# Mutating a nanobody against an Alicyclobacillus helix-turn-helix protein

The target was a helix-turn-helix protein from Alicyclobacillus, or possibly one domain of it. The site combined its N-terminus with helices and loops from the second half of the chain.

Target sequence: MNSVVERIEKLRASRGVMKRQISLVCGKDASWYSKILSGERRLNIDDLEKISEYFGVHPCYFFSSIVDE

Starting nanobody, the first lead: QVQLVESGGGLVQAGDSLTLSCAASGRTDDIGLYGWFRQHPGKEREFVASIFVSSGRTYYADSVKGRFTISRDDVKNMVYLQMNSLKPEDTAVYYCAALGRELWLGGTPNFDYWGQGTQVTVSS

Predicted starting complex, target first:
């Protein structure tokens, strides 16, 4: 099972994008995305929209269909 | 905590239009994203369209872009899918889905809430 954050991180790493860039795309300070990865902060849907726009994918790229469970 | 009920499905001919409705009830103020998915016979559910609650921005699968329109009535807690220029390939069970505004992302990457589905059949 892959969480939404894990799928974002896989895409970020595959594209060679710095973690701080994800934070800045969302209008946050540079350490914010690392706190999302650690579970210290929660990703919201507005942040997901900004991340999906940055990568040029629609937001459902980061979700499985209902069959994933 | 959120219930979704689809309606408006039916049997139509190719080229016809249909509007699907999704009534949302319960704790809908926590919802950040609504979507429509469909499941063809013997296939997995596939994404059709989504709408972000906060921005109103919409996204569509390539197969329906230009033909389908998702919209939302915030006051009535209704989500709509206007389907124009229907094709036999659009035959499927259509599901309304919703995702909470705050994602707790140690869990399964799926929409939180689903309706029971409404059948759309497009004859040639």
């Amino acid at each position: 099972m892959n969480s939404v954050v894990e799928r974002i991180e896989k895409l970020r790493a595959s594209r060679g994008v710095m973690k701080r860039q994800i934070s800045l795309v969302c209008g946050k300070d540079a350490s914010w995305y690392s706190k999302i990865l650690s579970g210290e902060r929660r990703l919201n849907i507005d942040d997901l929209e900004k991340i999906s726009e940055y990568f040029g994918v629609h937001p459902c790229y980061f979700f499985s269909s209902i069959v994933d469970e | 905590q959120v219930q979704l009920v689809e309606s408006g499905g039916g049997l139509v001919q190719a080229g016809d239009s249909l509007t699907l409705s999704c009534a949302a009830s319960g704790r809908t103020d926590d919802i950040g994203l609504y979507g429509w998915f469909r499941q063809h016979p013997g296939k997995e559910r596939e994404f059709v369209a989504s709408i972000f609650v906060s921005s109103g921005r919409t996204y569509y699968a390539d197969s329906v872009k230009g033909r389908f329109t998702i919209s939302r009535d915030d006051v009535k807690n209704m989500v709509y899918l206007q389907m124009n220029s229907l094709k036999p390939e659009d035959t499927a069970v259509y599901y309304c889905a919703a995702l909470g505004r705050e994602l707790w992302l140690g869990g399964t990457p799926n929409f939180d809430y689903w309706g029971q589905g409404t059948q759309v059949t497009v004859s040639s």

Structures and binding outcomes all came from computation, and none was measured. Numbering is sequential along each chain, and all mutations are in the binder.

## 1. W104S and L105A

We expected this variant to bind more strongly than the start, and it became the current lead. In CDR3, Trp104 had rested on target Arg42, and Leu105 on target Val4, Val5 and Leu43. The smaller residues gave up that packing, but binder Glu102 reached Arg42 and Gly107 hydrogen-bonded to Val4's backbone. Removing bulk may have let the loop resettle.

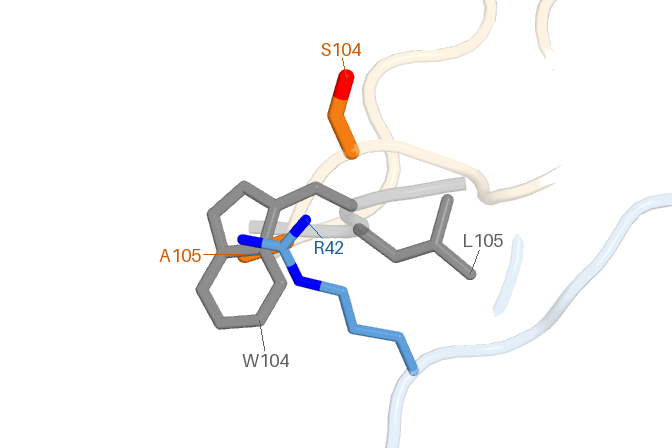
W104S and L105A near target Arg42, with the old binder laid onto the new pose (old side chains gray, new orange, target blue). Each close-up shows one of several predicted models, with close polar atoms joined by dashes; only those that persist from model to model count as bonds in the text.

## 2. R101Y, E102N and G106E

Predicted target engagement improved, making this the current lead. Tyr101 kept arginine's backbone bond to target Ile45 and added packing and hydrogen bonds with Asn44 and Asp46, as suits a ring bearing a hydroxyl. That may have outweighed Asn102's loss of the salt bridge to target Arg42. Glu106 made no lasting contact.

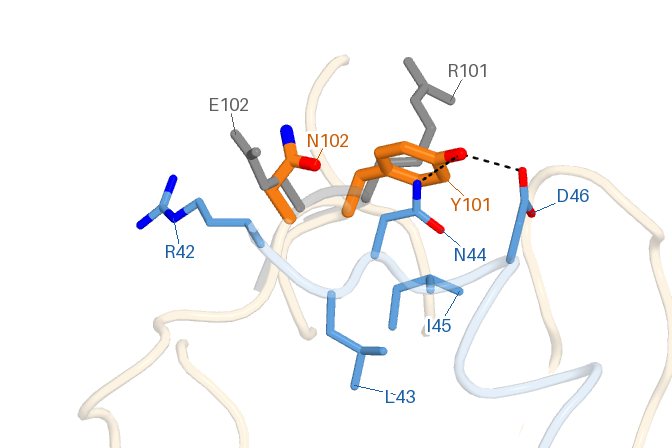
R101Y and E102N beside target Arg42 through Asp46.

## 3. Y101R and A105T

The binder appeared to hold less tightly in the model, so design 2 stayed the current lead. Arg101 retained target Ile45 but lost Asn44 and Asp46, while Thr105 only grazed the target. This was consistent with tyrosine fitting better, although the mutations were not separated.

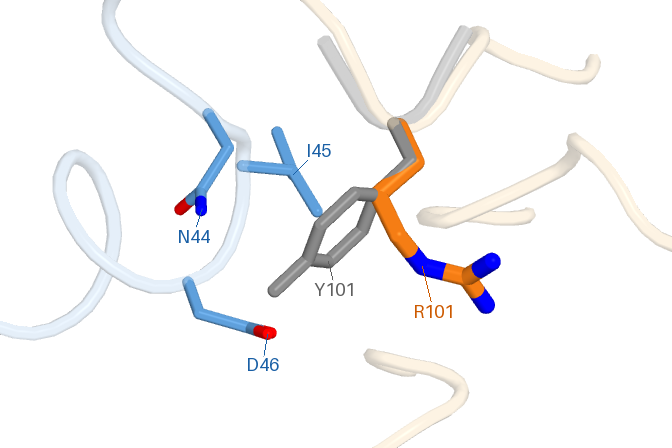
Y101R beside target Asn44, Ile45 and Asp46.

## 4. G32Y and S50M

Computed binding worsened, and both were dropped. Replacing small residues that scarcely reached the target, CDR1 Tyr32 packed on Ile45 and CDR2 Met50 on Pro59 and Cys60. However, binder Tyr101 lost its Ile45 packing and Asp46 hydrogen bond, suggesting that the added bulk disturbed existing contacts.

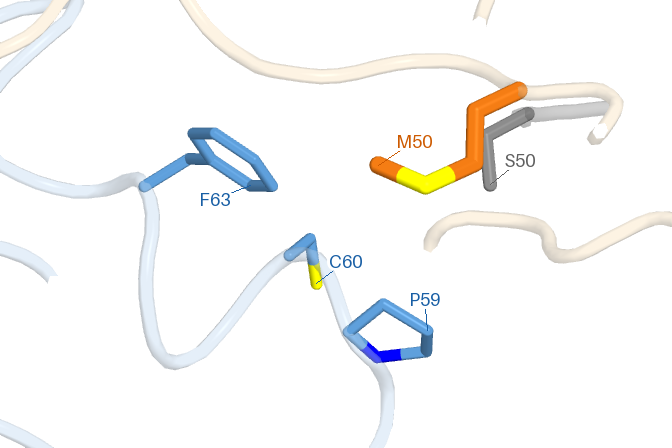
S50M near target Pro59, Cys60 and Phe63.

## 5. L33I and S54G

This variant was predicted to lose affinity and was set aside. CDR1 Ile33 lay against target Ile45 as leucine had, and CDR2 Gly54 lost only a marginal contact with Asp46. Binder Tyr59 switched its hydrogen bond from target Glu53 to Glu49. These small changes did not clearly explain the result.

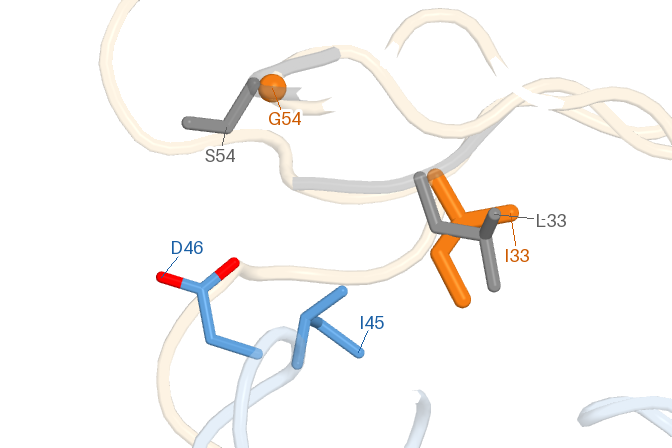
L33I and S54G near target Ile45 and Asp46.

## 6. L99V and L103D

We expected weaker binding than the current lead's and kept neither mutation. In CDR3, the shorter Val99 still reached target Ile45 but not Phe63. Asp103 lost leucine's packing on target Leu43 and its backbone bonds to Arg42 and Leu43, and the pose shifted. A carboxylate probably suited this hydrophobic spot poorly.

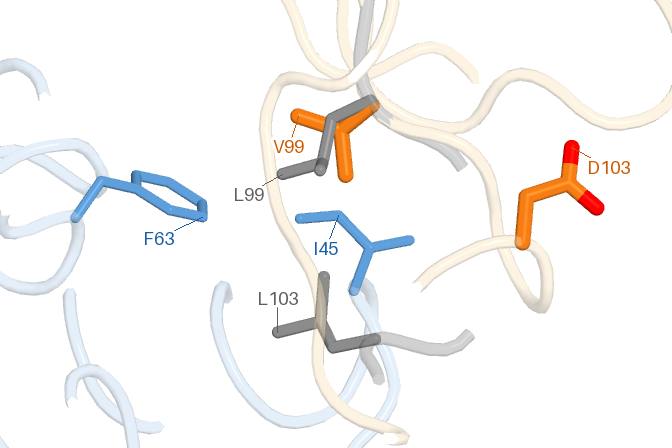
L99V and L103D with target Ile45 and Phe63, the old binder laid onto the new pose.

## 7. G32V and F111V

Predicted engagement fell sharply, and the pair was discarded. CDR3 Phe111 had covered target Cys60 and Phe63, whereas Gly32 had only brushed Ile45. The variant could not be placed reliably, so lost aromatic packing and crowding at position 32 both remained conjectures.

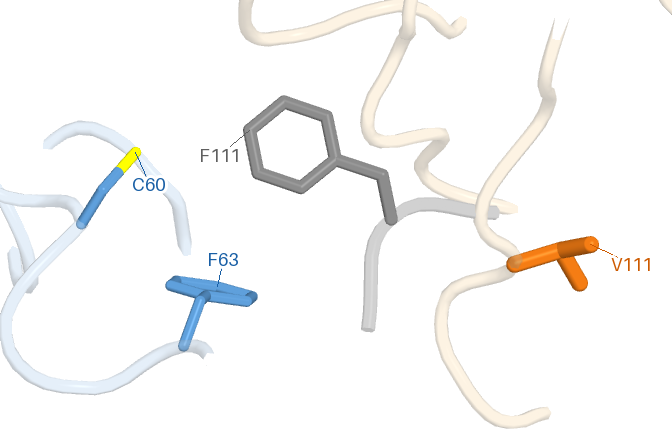
F111V near target Cys60 and Phe63, with the variant laid onto the earlier pose.

## 8. L33S, S55F and L99E

The modelled binder appeared to hold far less tightly, leaving the current lead unchanged. Its position was again uncertain. Polar residues had replaced leucines that packed on target Ile45, and CDR2 Phe55 lacked the hydroxyl that had bonded to Glu49. Any of these could have mattered.

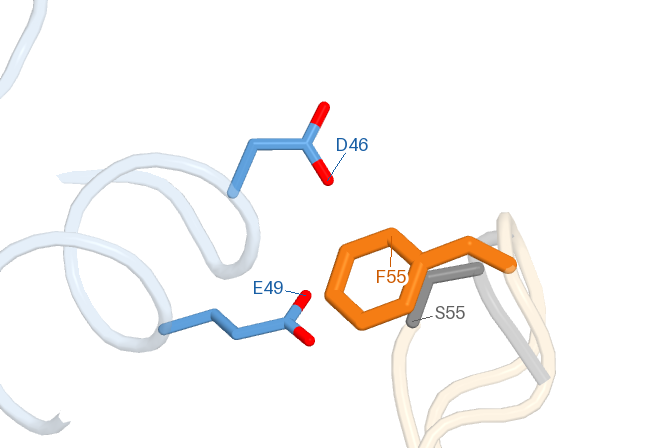
S55F near target Asp46 and Glu49, with the variant laid onto the earlier pose.

## 9. Y59F and L103M

Predicted binding worsened, so neither was retained. CDR2 Phe59 still packed on target His58 and Pro59 but could not hydrogen-bond to Glu53, and binder Arg57 lost its salt bridge to Glu49. Met103 kept target Leu43 and reached Leu48 but lost the backbone bond to Arg42. The extra packing apparently could not offset these polar losses.

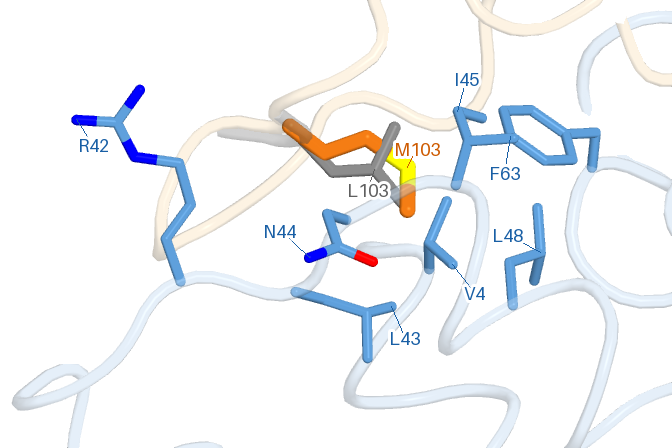
L103M among target Val4, Arg42, Leu43, Leu48 and Phe63.

## 10. N102F and P109D

This variant was predicted to gain affinity and became the current lead. Phe102 packed on target Arg42 and Asn44, which asparagine had hardly reached, and made a backbone bond to Arg42. CDR3 Asp109 stayed against target Phe63 and Ser64 and formed a salt bridge with Arg7, which proline could only pack against. Either mutation could have helped.

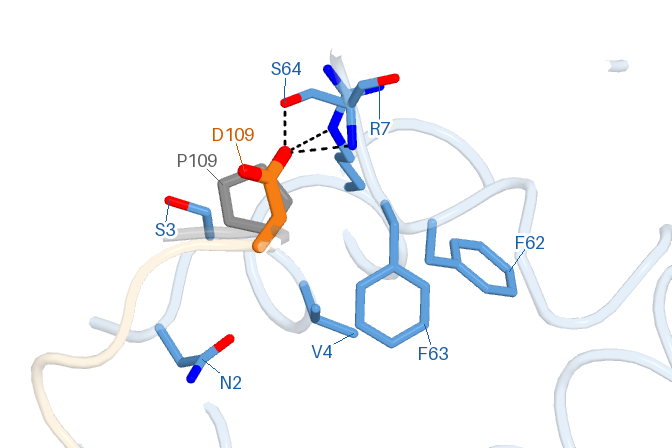
P109D among target Ser3, Arg7, Phe63 and Ser64.

## 11. A105L and D109S

We expected weaker binding here, and design 10 remained the current lead. Ser109 hydrogen-bonded to target Asn2 and Ser64 but, being uncharged, lost the Arg7 salt bridge. Leu105 lost alanine's backbone bond to Asn2 and only skimmed Gly39 and Arg42. The loop's hold on the target's N-terminus seemed to loosen.

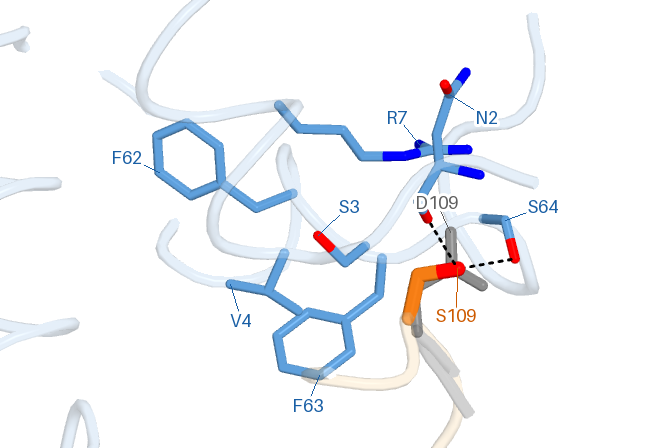
D109S near target Asn2, Arg7, Phe63 and Ser64.

## 12. L33I, A105L and D109S

Computed engagement was greatly reduced, and the set was rejected. Contacts resembled those of design 11, which differed only in lacking L33I. Isoleucine therefore seemed costly in this background, although it still packed on target Ile45 and the contacts did not show why.

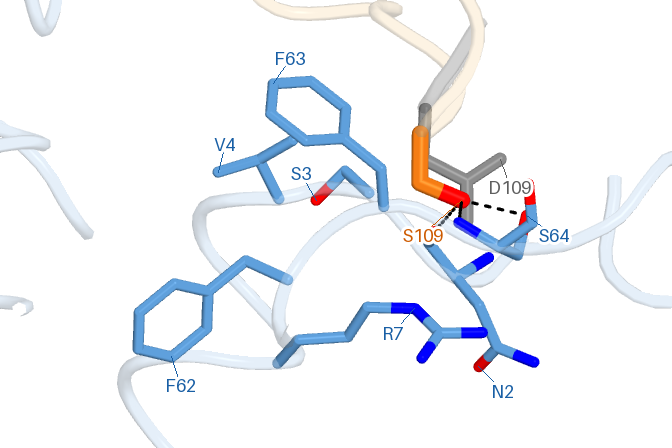
D109S in design 12, near target Asn2, Arg7, Phe63 and Ser64.

## 13. S50H and Y101D

The binder appeared to hold less tightly in the prediction, so both were dropped. His50 gained packing on target Cys60 and Phe63, but Asp101 kept only the backbone bond to Ile45. Removing the ring and placing a negative charge near target Asp46 plausibly hurt.

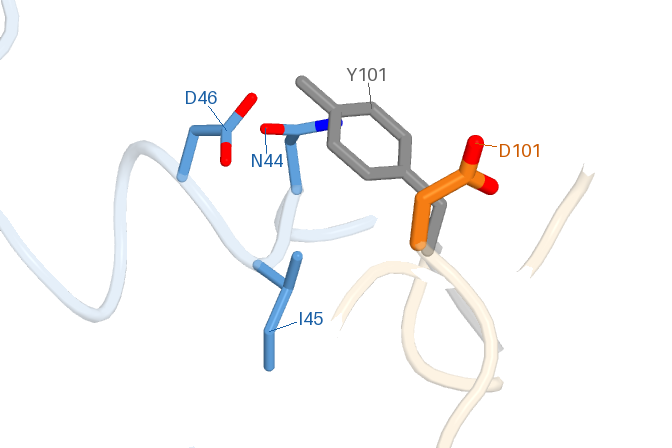
Y101D beside target Asn44, Ile45 and Asp46.

## 14. G100D, A105L and T108S

Modelled binding improved, and this became the current lead. Unlike in designs 11 and 12, Leu105 both kept the backbone bond to target Asn2 and packed on Gly39 and Arg42, so its fit seemed to depend on the surrounding loop. Asp100 and Ser108, like their predecessors, had little target contact, though they may have shaped CDR3.

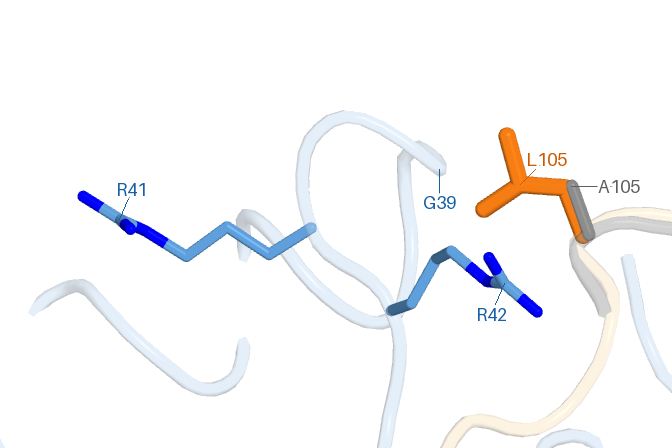
A105L beside target Gly39, Arg41 and Arg42.

## 15. D100R and D109S

This variant was predicted to lose affinity and was not kept. Arg100, like aspartate, only grazed target Ile45. Ser109 lost the Arg7 salt bridge and the packing on Ser3 and Ser64. That again pointed toward aspartate at 109, though D109S was never tried alone.

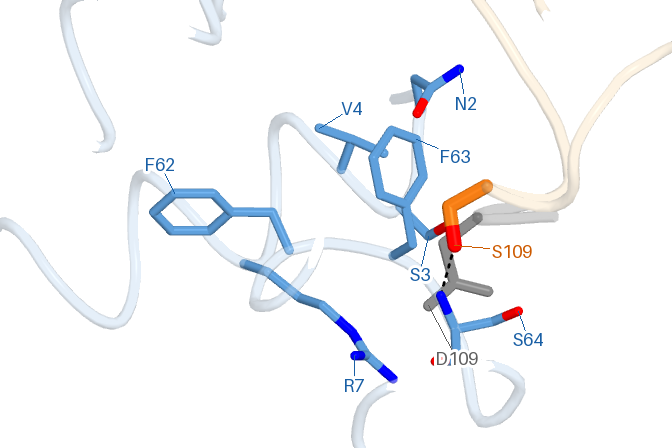
D109S near target Ser3, Arg7, Phe63 and Ser64.

## 16. F52M, R57K and F111H

We expected weaker binding than the current lead's, which stayed in place. In CDR2, Met52 preserved packing on target Ile45, Glu49 and Pro59, but Lys57 bridged only to Glu53, where arginine's broader charged group had also reached Glu49. The more polar His111 lost target Phe63. Both losses may have contributed.

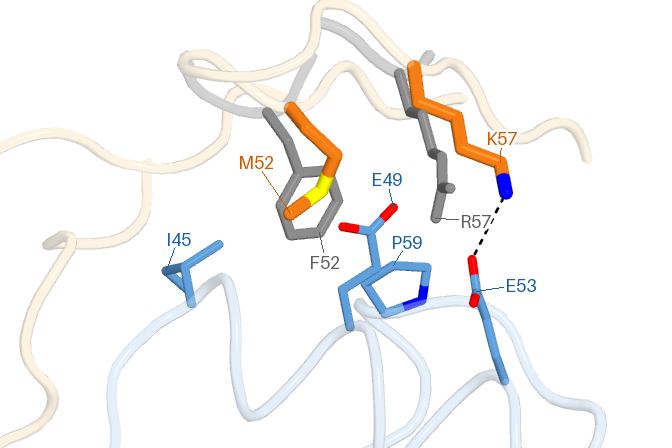
F52M and R57K near target Ile45, Glu49, Glu53 and Pro59.

## What the predictions favored

Design 14 was the best overall, with much stronger predicted binding than the start and a moderately confident interface. It carried G100D, R101Y, E102F, W104S, G106E, T108S and P109D, with Leu105 restored.

Final sequence: QVQLVESGGGLVQAGDSLTLSCAASGRTDDIGLYGWFRQHPGKEREFVASIFVSSGRTYYADSVKGRFTISRDDVKNMVYLQMNSLKPEDTAVYYCAALDYFLSLEGSDNFDYWGQGTQVTVSS

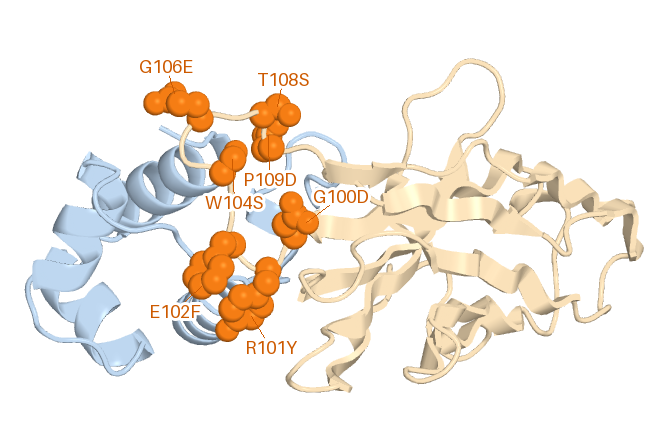
The final complex, with the target pale blue, the binder pale orange and side chains changed from the start as orange spheres.

Since mutations came in groups, individual preferences remained inferences. The predictions favored hydrophobic binder residues, Phe52, Leu99 and Phe111, over the patch formed by target Ile45, Pro59 and Phe63. Along target Arg42 to Asp46, they favored aromatic Tyr101 and Phe102 and nonpolar Leu103, anchored by backbone hydrogen bonds. Charges were best matched by binder Asp109 opposite target Arg7, and by Arg57 opposite Glu49 and Glu53, with the Ser55 and Tyr59 hydroxyls alongside.

Changes to avoid, on these predictions, were added bulk at binder positions 32 and 50, isoleucine at 33, aspartate at 101 or 103, serine at 109, and smaller or more polar residues at 99 and 111.